Mutating a nanobody against a DUF4303 domain-containing protein

The target was a DUF4303 domain-containing protein from Gammaproteobacteria, and the sequence used may be just one domain of it. The site spanned a helix, several strand segments and neighbouring loops, with many acidic and aromatic side chains.

Target sequence: MKLEEQIEKLSDIGLSLNKGVTINDLLLSYSREEYESNPFDLILFVYGIEIEEEPWGRFVCDQAWNFDVEAIEDDGSYTEIVKQFHRIIGRAKSLEGLRDSVNLEEHYAELQYSVDGVNRLMKPEIDDDWADAKTIDIILSDLRQPGFDFYPKDNGQASIWFYLSESQAIELNKLANNVFNLERKPWWKVW

Starting nanobody (VHH): QVQLQESGGGVVGPGGSLRLACAFSGRSFSNYIMAWFRQTPGEERDFVAAINEDGSRTSYGDFVEGRFTITRDNAKNTVNLQMNFLKPEDTADYYCAAVRLGAGGGKRQYWGQGTQVTVSS

The predicted pose of the binder on its target:
């Protein structure tokens, strides 16, 4: 399947390239042949990343983010996570007072923000560089809008998060051969 | 950094019993799903048993047929496999495994070095 067709089909589902992003921006990451050899594989990862050229801070798709759970190092680690999930909901809720404090040596982390005027103060658990799953769940719950949800694509290295309605997620699963783990697996099949 | 150390393997006659132990060195043992696998030379690892983080759920490979019981003690950072009614087919290296799941399906997994179980007539 041609790269242009992949882009069009994703746009039909509701996953569009950001304004000003072109096929040339996708080709910074992978060749056309690499994209076309495995449709809806590399392109879904690339939709979750920053454009690999100056000026920095531009993203391919503002409904996707590639999140590596090994992201906790120092101050700013949790605020970046909140900013990125806030971006992929289209900044549809207000976000104010965002700050964190992270010290791995002292086993200490603190995160605070206000979303739509509701204050949040958390003390994420420290376990090496892993983002605390309970903290992430709360962030997602605070940001989630009715009718939409965060859908992670597991590729065994990092998770690419997509912000979609349920119907959009179902359509993407049909298109991309069950990229979301919507199927129930035995709880122990994690190896 | 997590380390797993198996013990309790050995030689036993058919119908005998063995109790395997896995010592977990590291933080946050109660956040790990724990499992036993087994392997014979030249074959892939076979699933034996798993126990979830708080010990409320267990699962067993079909070949177990009710003969094995997995337990965990989160205060002692240990997992045990009680193996009863052993058969020659149970002869293998037995491996302890640990997995922690992160948000979005990210994971860390660790494997022990294995302990040999030999069932001979």
């Amino acid at each position: 399947m041609k790269l242009e067709e992949q882009i069009e089909k994703l746009s039909d589902i509701g996953l569009s390239l950001n304004k000003g992003v072109t096929i040339n921006d996708l080709l910074l990451s992978y060749s056309r042949e690499e994209y076309e050899s495995n449709p809806f594989d590399l392109i879904l990862f690339v939709y979750g990343i920053e454009i690999e050229e100056e000026p920095w801070g531009r993203f391919v798709c503002d409904q996707a983010w590639n999140f590596d759970v090994e992201a906790i190092e120092d101050d700013g680690s949790y605020t970046e996570i909140v900013k990125q999930f806030h971006r992929i909901i289209g900044r549809a809720k207000s976000l104010e007072g965002l700050r964190d404090s992270v010290n791995l040596e002292e086993h200490y982390a603190e995160l605070q923000y206000s979303v739509d005027g509701v204050n949040r103060l958390m003390k994420p658990e420290i376990d090496d560089d892993w983002a605390d799953a309970k903290t992430i769940d709360i962030i997602l719950s605070d940001l989630r809008q009715p009718g939409f949800d965060f859908y992670p694509k597991d590729n065994g290295q990092a998770s690419i998060w997509f912000y979609l309605s349920e119907s959009q997620a179902i359509e993407l699963n049909k298109l991309a051969n069950n990229v979301f783990n919507l199927e129930r697996k035995p709880w122990w099949k994690v190896w | 950094q997590v380390q797993l150390q198996e013990s309790g393997g050995g030689v036993v006659g058919p119908g005998g019993s063995l109790r395997l132990a896995c010592a977990f060195s590291g933080r946050s043992f109660s956040n790990y799903i724990m499992a036993w696998f087994r392997q014979t030379p030249g074959e892939e690892r076979d699933f034996v048993a798993a126990i979830n983080e708080d010990g409320s759920r267990t699962s067993y490979g079909d070949f177990v047929e009710g003969r094995f019981t997995i337990t965990r003690d989160n205060a002692k950072n240990t997992v045990n496999l009680q193996m009863n009614f052993l058969k020659p087919e149970d002869t293998a290296d037995y491996y302890c495994a640990a997995v922690r799941l992160g948000a979005g399906g990210g994971k860390r997994q660790y494997w022990g070095q294995g302990t040999q179980v030999t069932v001979s007539s």

Residues are numbered sequentially along each chain, not by an antibody scheme. All structures and binding effects described here were computed, and none was measured. The starting nanobody, which had no reliable modelled position on the target, served as the first running best.

Round 1. On a quick pass, Arg27His seemed binding-neutral in the prediction. It replaced a long, positive side chain in CDR1 with a mostly uncharged ring. Neither version docked convincingly, and the starting design remained the running best.

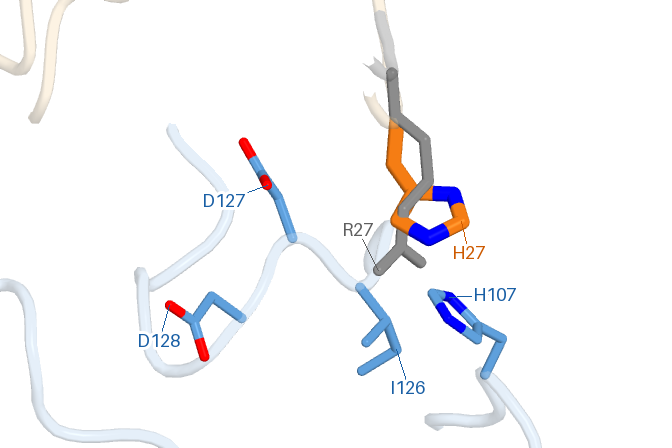
Arg27His with target His107, Ile126, Asp127 and Asp128, showing the old side chain in gray, the new one in orange and target residues in blue. Only one of the repeated predictions is pictured each time, with dashes for its possible hydrogen bonds; the text follows the consensus of the predictions, so the two can differ.

Round 2. By the model's reckoning, the Gln109Ile variant was about as good a binder as the running best. Exchanging a polar amide for a branched hydrocarbon in CDR3 left the placement uncertain, and Gln109 stayed.

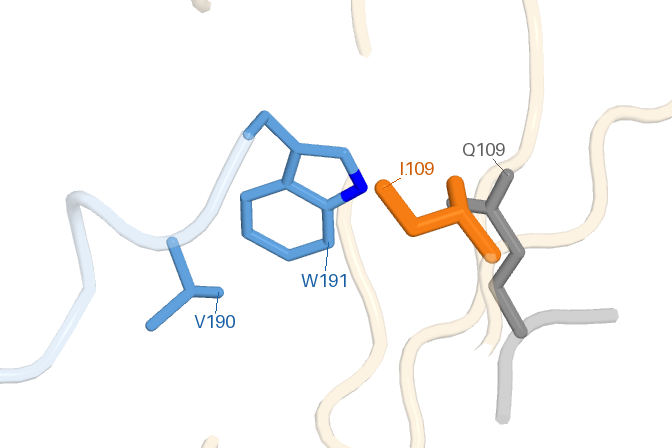
Gln109Ile with target Val190 and Trp191.

Round 3. Thr58Leu was expected to leave the nanobody about as able to bind as before. This CDR2 mutation removed a hydroxyl and added hydrophobic bulk, but no dependable contacts emerged. It was not kept.

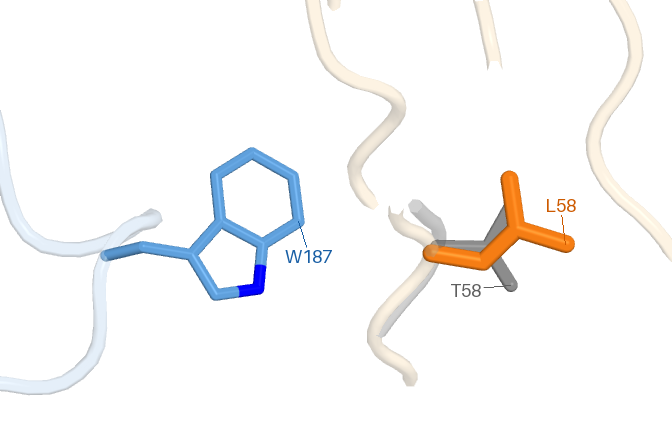
Thr58Leu with target Trp187, the old binder laid onto the new pose.

Round 4. What Ala98Arg produced was weaker predicted binding. A long, charged side chain replaced a methyl near the start of CDR3 and may have been hard to accommodate, although without a settled pose there were no contacts to explain the loss. Ala98 stayed.

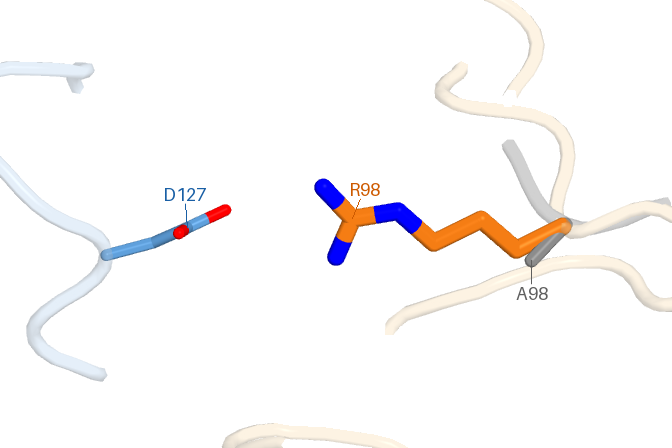
Ala98Arg with target Asp127, the old binder laid onto the new pose.

Round 5. A quick look at Gln109Asp suggested little change in predicted binding. A short, negative side chain at this CDR3 position did no more to settle the pose than isoleucine had, and it was set aside.

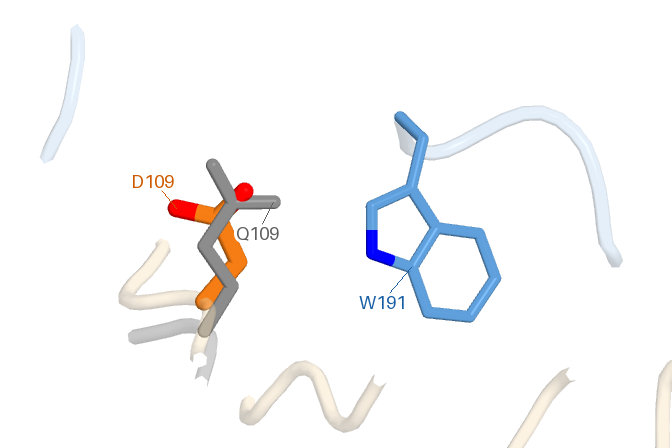
Gln109Asp with target Trp191.

Round 6. The model rated the Val99Ala variant roughly level with the running best. Trimming this CDR3 side chain to a methyl left the docking unresolved, and the starting design stood.

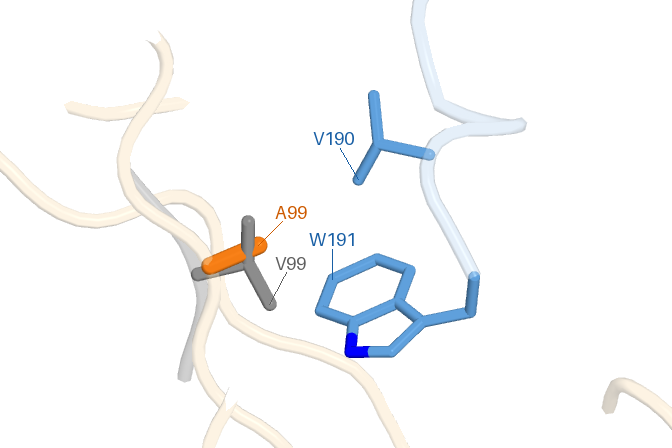
Val99Ala with target Val190 and Trp191.

Round 7. Together, Met34Ile, Ile51Ala and Ala103Val were predicted to leave the nanobody about as able to bind. These mutations, in CDR1, CDR2 and CDR3 respectively, changed the size or shape of nonpolar side chains without adding any polar group. The pose stayed uncertain, and none was carried forward.

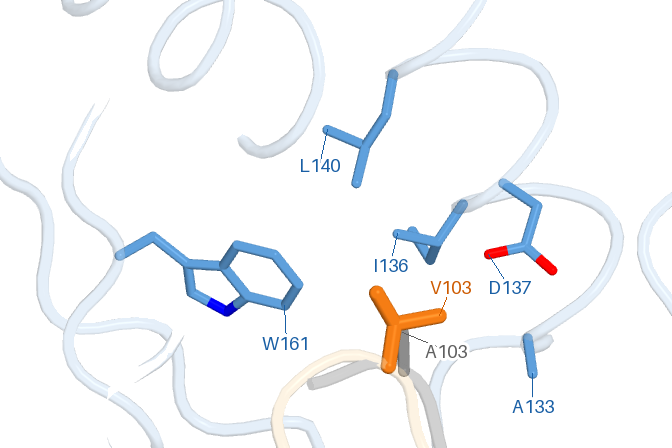
Ala103Val with target Ala133, Ile136, Asp137, Leu140 and Trp161.

Round 8. What Arg57Gln produced was essentially unaltered computed binding. It removed a positive charge from CDR2 while keeping a polar side chain. No clear interface appeared, and Arg57 stayed.

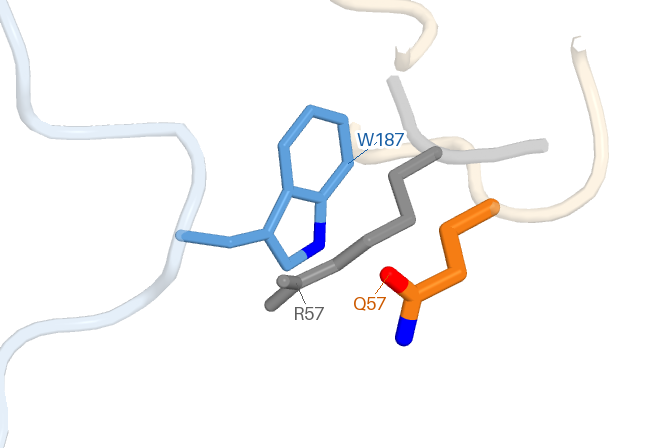
Arg57Gln with target Trp187.

Round 9. At first pass, Arg57Leu seemed neutral for predicted binding. With arginine, glutamine or leucine at this CDR2 position, the model could not place the nanobody with confidence. The running best was unchanged.

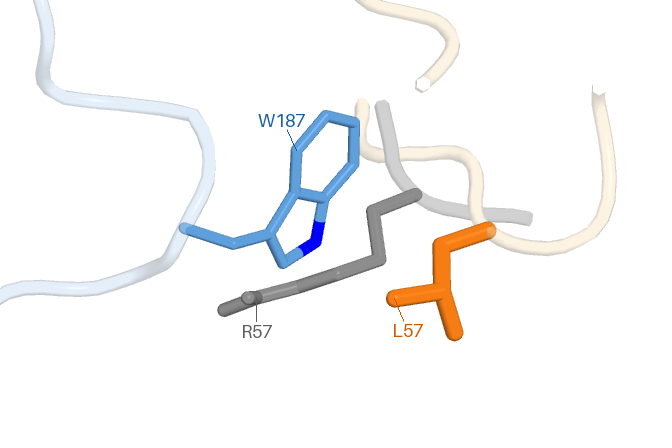
Arg57Leu with target Trp187.

Round 10. By the model's reckoning, the Ala103Asn variant was a stronger binder than the running best. With alanine at this CDR3 position there had been no reliable pose, whereas Asn103 took a defined place against the target's helix. It hydrogen-bonded to the backbone of target Ala133 and to Asp137, and packed against target Ala133, Ile136 and Trp161. A short amide can make directional bonds while fitting close to nonpolar neighbours, which plausibly anchored the loop in a way that alanine, or the valine in round 7, could not. This variant became the running best.

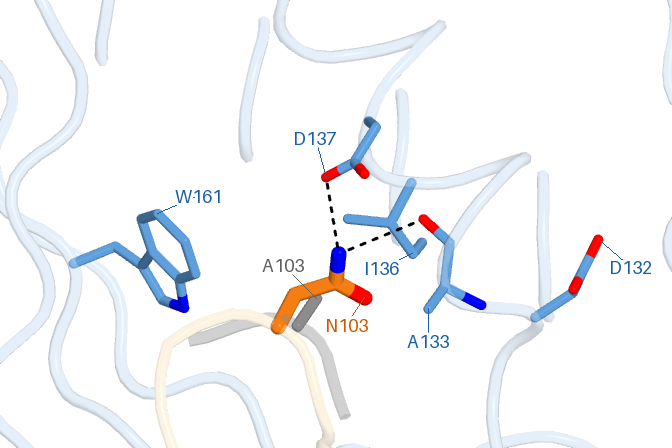
Ala103Asn with target Asp132, Ala133, Ile136, Asp137 and Trp161.

Round 11. Gly106Gln was predicted to leave the nanobody better able to bind the target. Gly106, in CDR3, had made a backbone-to-backbone hydrogen bond with target Gly156. Gln106 gave that up and instead hydrogen-bonded to target Asp68 and the backbones of Val69 and Gln157, while packing against Val69 and Ala158. The gain probably came from a side chain long enough to link two target loops, with a polar tip for their exposed backbone. The mutation joined Asn103 in the running best.

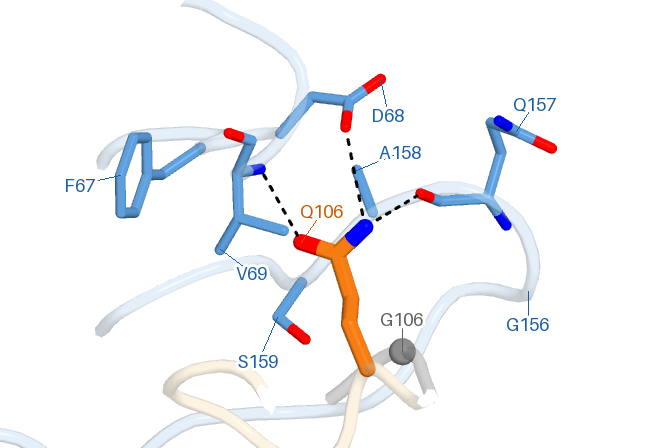
Gly106Gln with target Phe67, Asp68, Val69 and Gly156 through Ser159.

Round 12. What Asn31Ala, Ala50Ser and Leu101Arg together produced was far weaker predicted binding. Asn31 in CDR1 had hydrogen-bonded to target Glu125, Ala50 in CDR2 had packed against target Trp187, and Leu101 in CDR3 had rested on target Val190. After the mutations, the nanobody no longer docked reliably. Removing a hydrogen-bonding group and putting polar or charged groups at two hydrophobic contacts could each have contributed, but their effects could not be separated. All three were dropped.

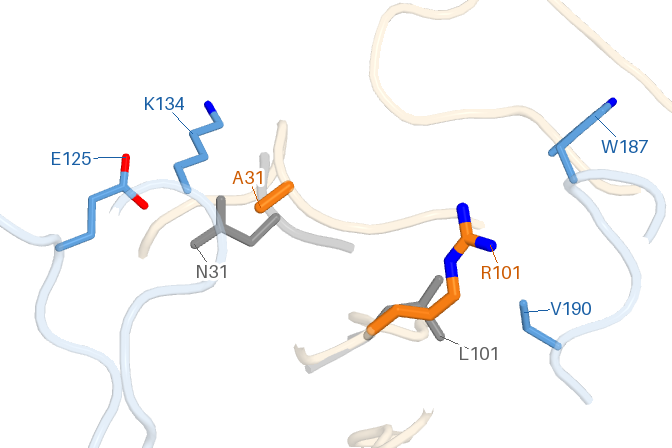
Leu101Arg and Asn31Ala with target Glu125, Lys134, Trp187 and Val190.

Round 13. On a quick pass, Asn31Lys, Ser59His and Val99Ala together seemed to help predicted binding. In CDR1, Lys31 turned the hydrogen bond with target Glu125 into a salt bridge. In CDR2, Ser59 had packed against target Trp187 and Trp188 and hydrogen-bonded to the latter, while His59 kept only the Trp188 packing. In CDR3, Ala99 lay against target Val190 and Trp191, as valine had.

Other contacts shifted too. Binder Ile33 gained packing on target Trp187, and binder Arg100 lost its packing on target Asp127. Binder Gln106 exchanged its hydrogen bonds to target Asp68 and the Gln157 backbone for one to the Phe67 backbone and packing on Ser159. The new charge pair was a plausible contributor, but no single mutation could be credited. Val99Ala had been neutral alone, though in a design without a settled pose. All three entered the running best.

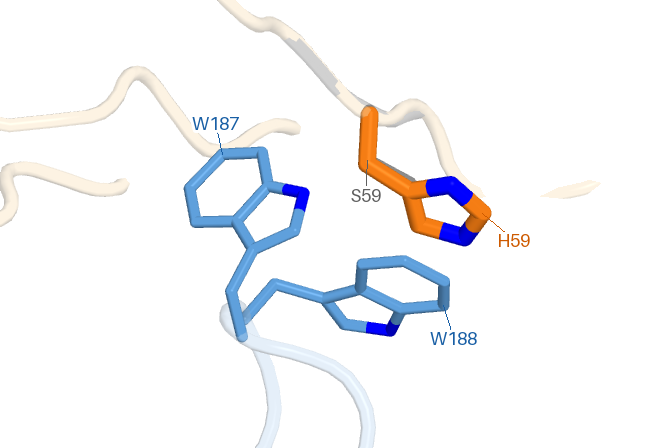
Ser59His with target Trp187 and Trp188, the old binder laid onto the new pose.

Round 14. The model judged the Asn103Phe variant a far weaker binder than the running best. The ring kept this CDR3 position's packing against target Ala133, Ile136 and Trp161 and extended it to Asp137 and Leu140, but the hydrogen bonds to the Ala133 backbone and Asp137 were gone. Broader hydrophobic contact apparently could not replace them, and covering a carboxylate with a nonpolar ring may have added a cost. Asn103 was retained.

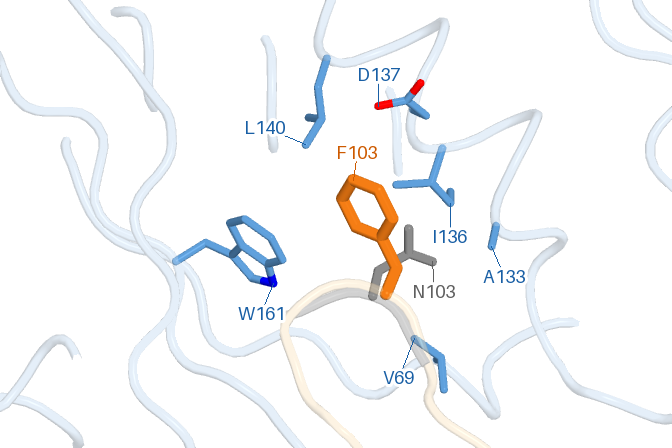
Asn103Phe with target Val69, Ala133, Ile136, Asp137, Leu140 and Trp161.

Round 15. Ser28Asp, Ala50Gly and Ile51Val were together expected to leave the nanobody less able to bind. Ser28 in CDR1 had hydrogen-bonded to target Asp127, whereas Asp28 put a negative charge close to both Asp127 and Glu125. In CDR2, Gly50 only grazed target Trp187, where alanine had packed against it, and position 51 was marginal to that tryptophan before and after. Binder Gln109 gained a hydrogen bond to the backbone of target Val190. Charge repulsion and lost packing were both likely costs, though neither was isolated. The set was not kept.

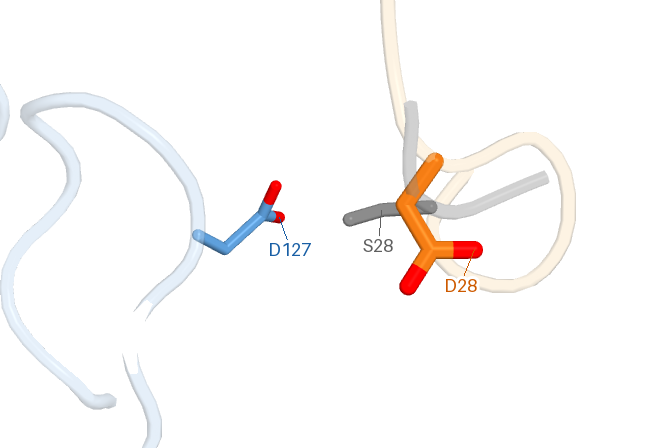
Ser28Asp with target Asp127.

Round 16. What His59Leu produced was much weaker computed binding. Leucine still packed against target Trp188 from CDR2, but framework Phe47 of the binder lost its contact with that residue. Binder Ile33 gained packing on target Val190, and binder Gln109 gained a hydrogen bond to its backbone. Branched, nonpolar leucine may have seated Trp188 less well than histidine or serine had, although the contacts did not fully explain so large a drop. His59 stayed.

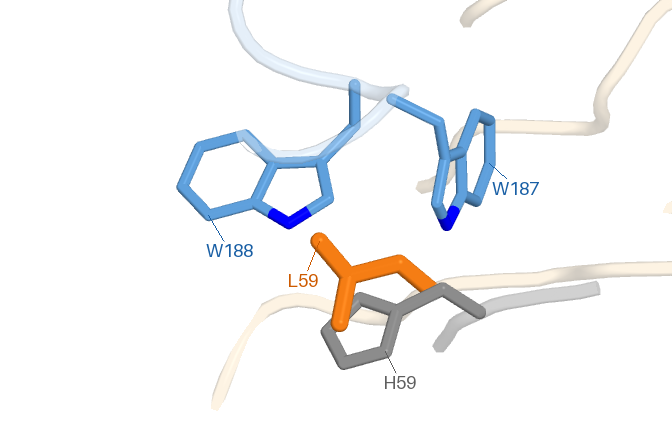
His59Leu with target Trp187 and Trp188.

The best design overall came from round 13 and carried Asn31Lys, Ser59His, Val99Ala, Ala103Asn and Gly106Gln. Its predicted binding was far better than that of the starting nanobody, and its modelled interface was moderately confident.

Final sequence: QVQLQESGGGVVGPGGSLRLACAFSGRSFSKYIMAWFRQTPGEERDFVAAINEDGSRTHYGDFVEGRFTITRDNAKNTVNLQMNFLKPEDTADYYCAAARLGNGGQKRQYWGQGTQVTVSS

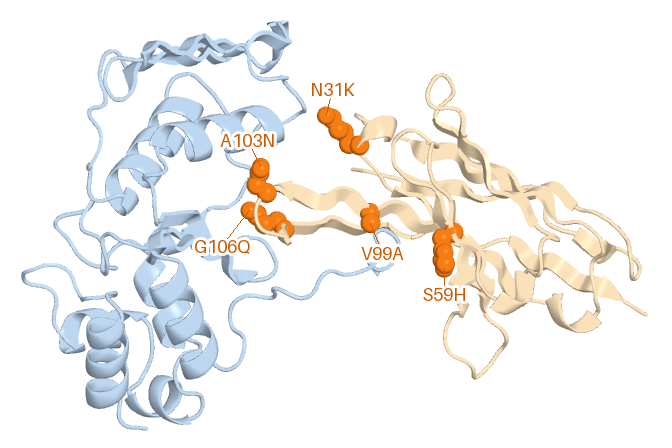
The whole final complex, with the target in pale blue, the binder in pale orange and side chains that differ from the start as orange spheres.

The predictions favored polar anchors in CDR3, and this had the clearest support from single mutations. Binder position 103 suited a short amide that could hydrogen-bond to target Ala133 and Asp137 while packing against Ile136 and Trp161. Position 106 suited glutamine, which reached the target backbone at Phe67 and Val69.

The target's acidic loops were met by positive or hydrogen-bonding side chains. Binder Lys31 paired with target Glu125, Arg100 with Asp127, and Arg108 with Asp68 and Glu70, while binder Ser28 hydrogen-bonded to Asp127. The target's tryptophan-rich loop was held largely by packing. Its Trp187 met binder Ile33, Ala50, Asn52 and Arg57, its Trp188 met Phe47 and His59, and its Val190 met Ala99 and Leu101. Target Trp191 lay against binder Ile33, Ala35, Ala97, Ala99, Gln109 and the framework aromatics Phe37 and Trp111. Many of these contacts were never tested individually.

The predictions argued against phenylalanine at binder position 103, leucine at 59 and, in the undocked starting design, arginine at 98. Less certainly, since the mutations came in groups, they disfavored a negative charge at 28, loss of the polar group at 31, serine or glycine at 50, and arginine at 101. Overall, they favored small polar anchors, charges complementary to the acidic loops and undisturbed packing around the tryptophans.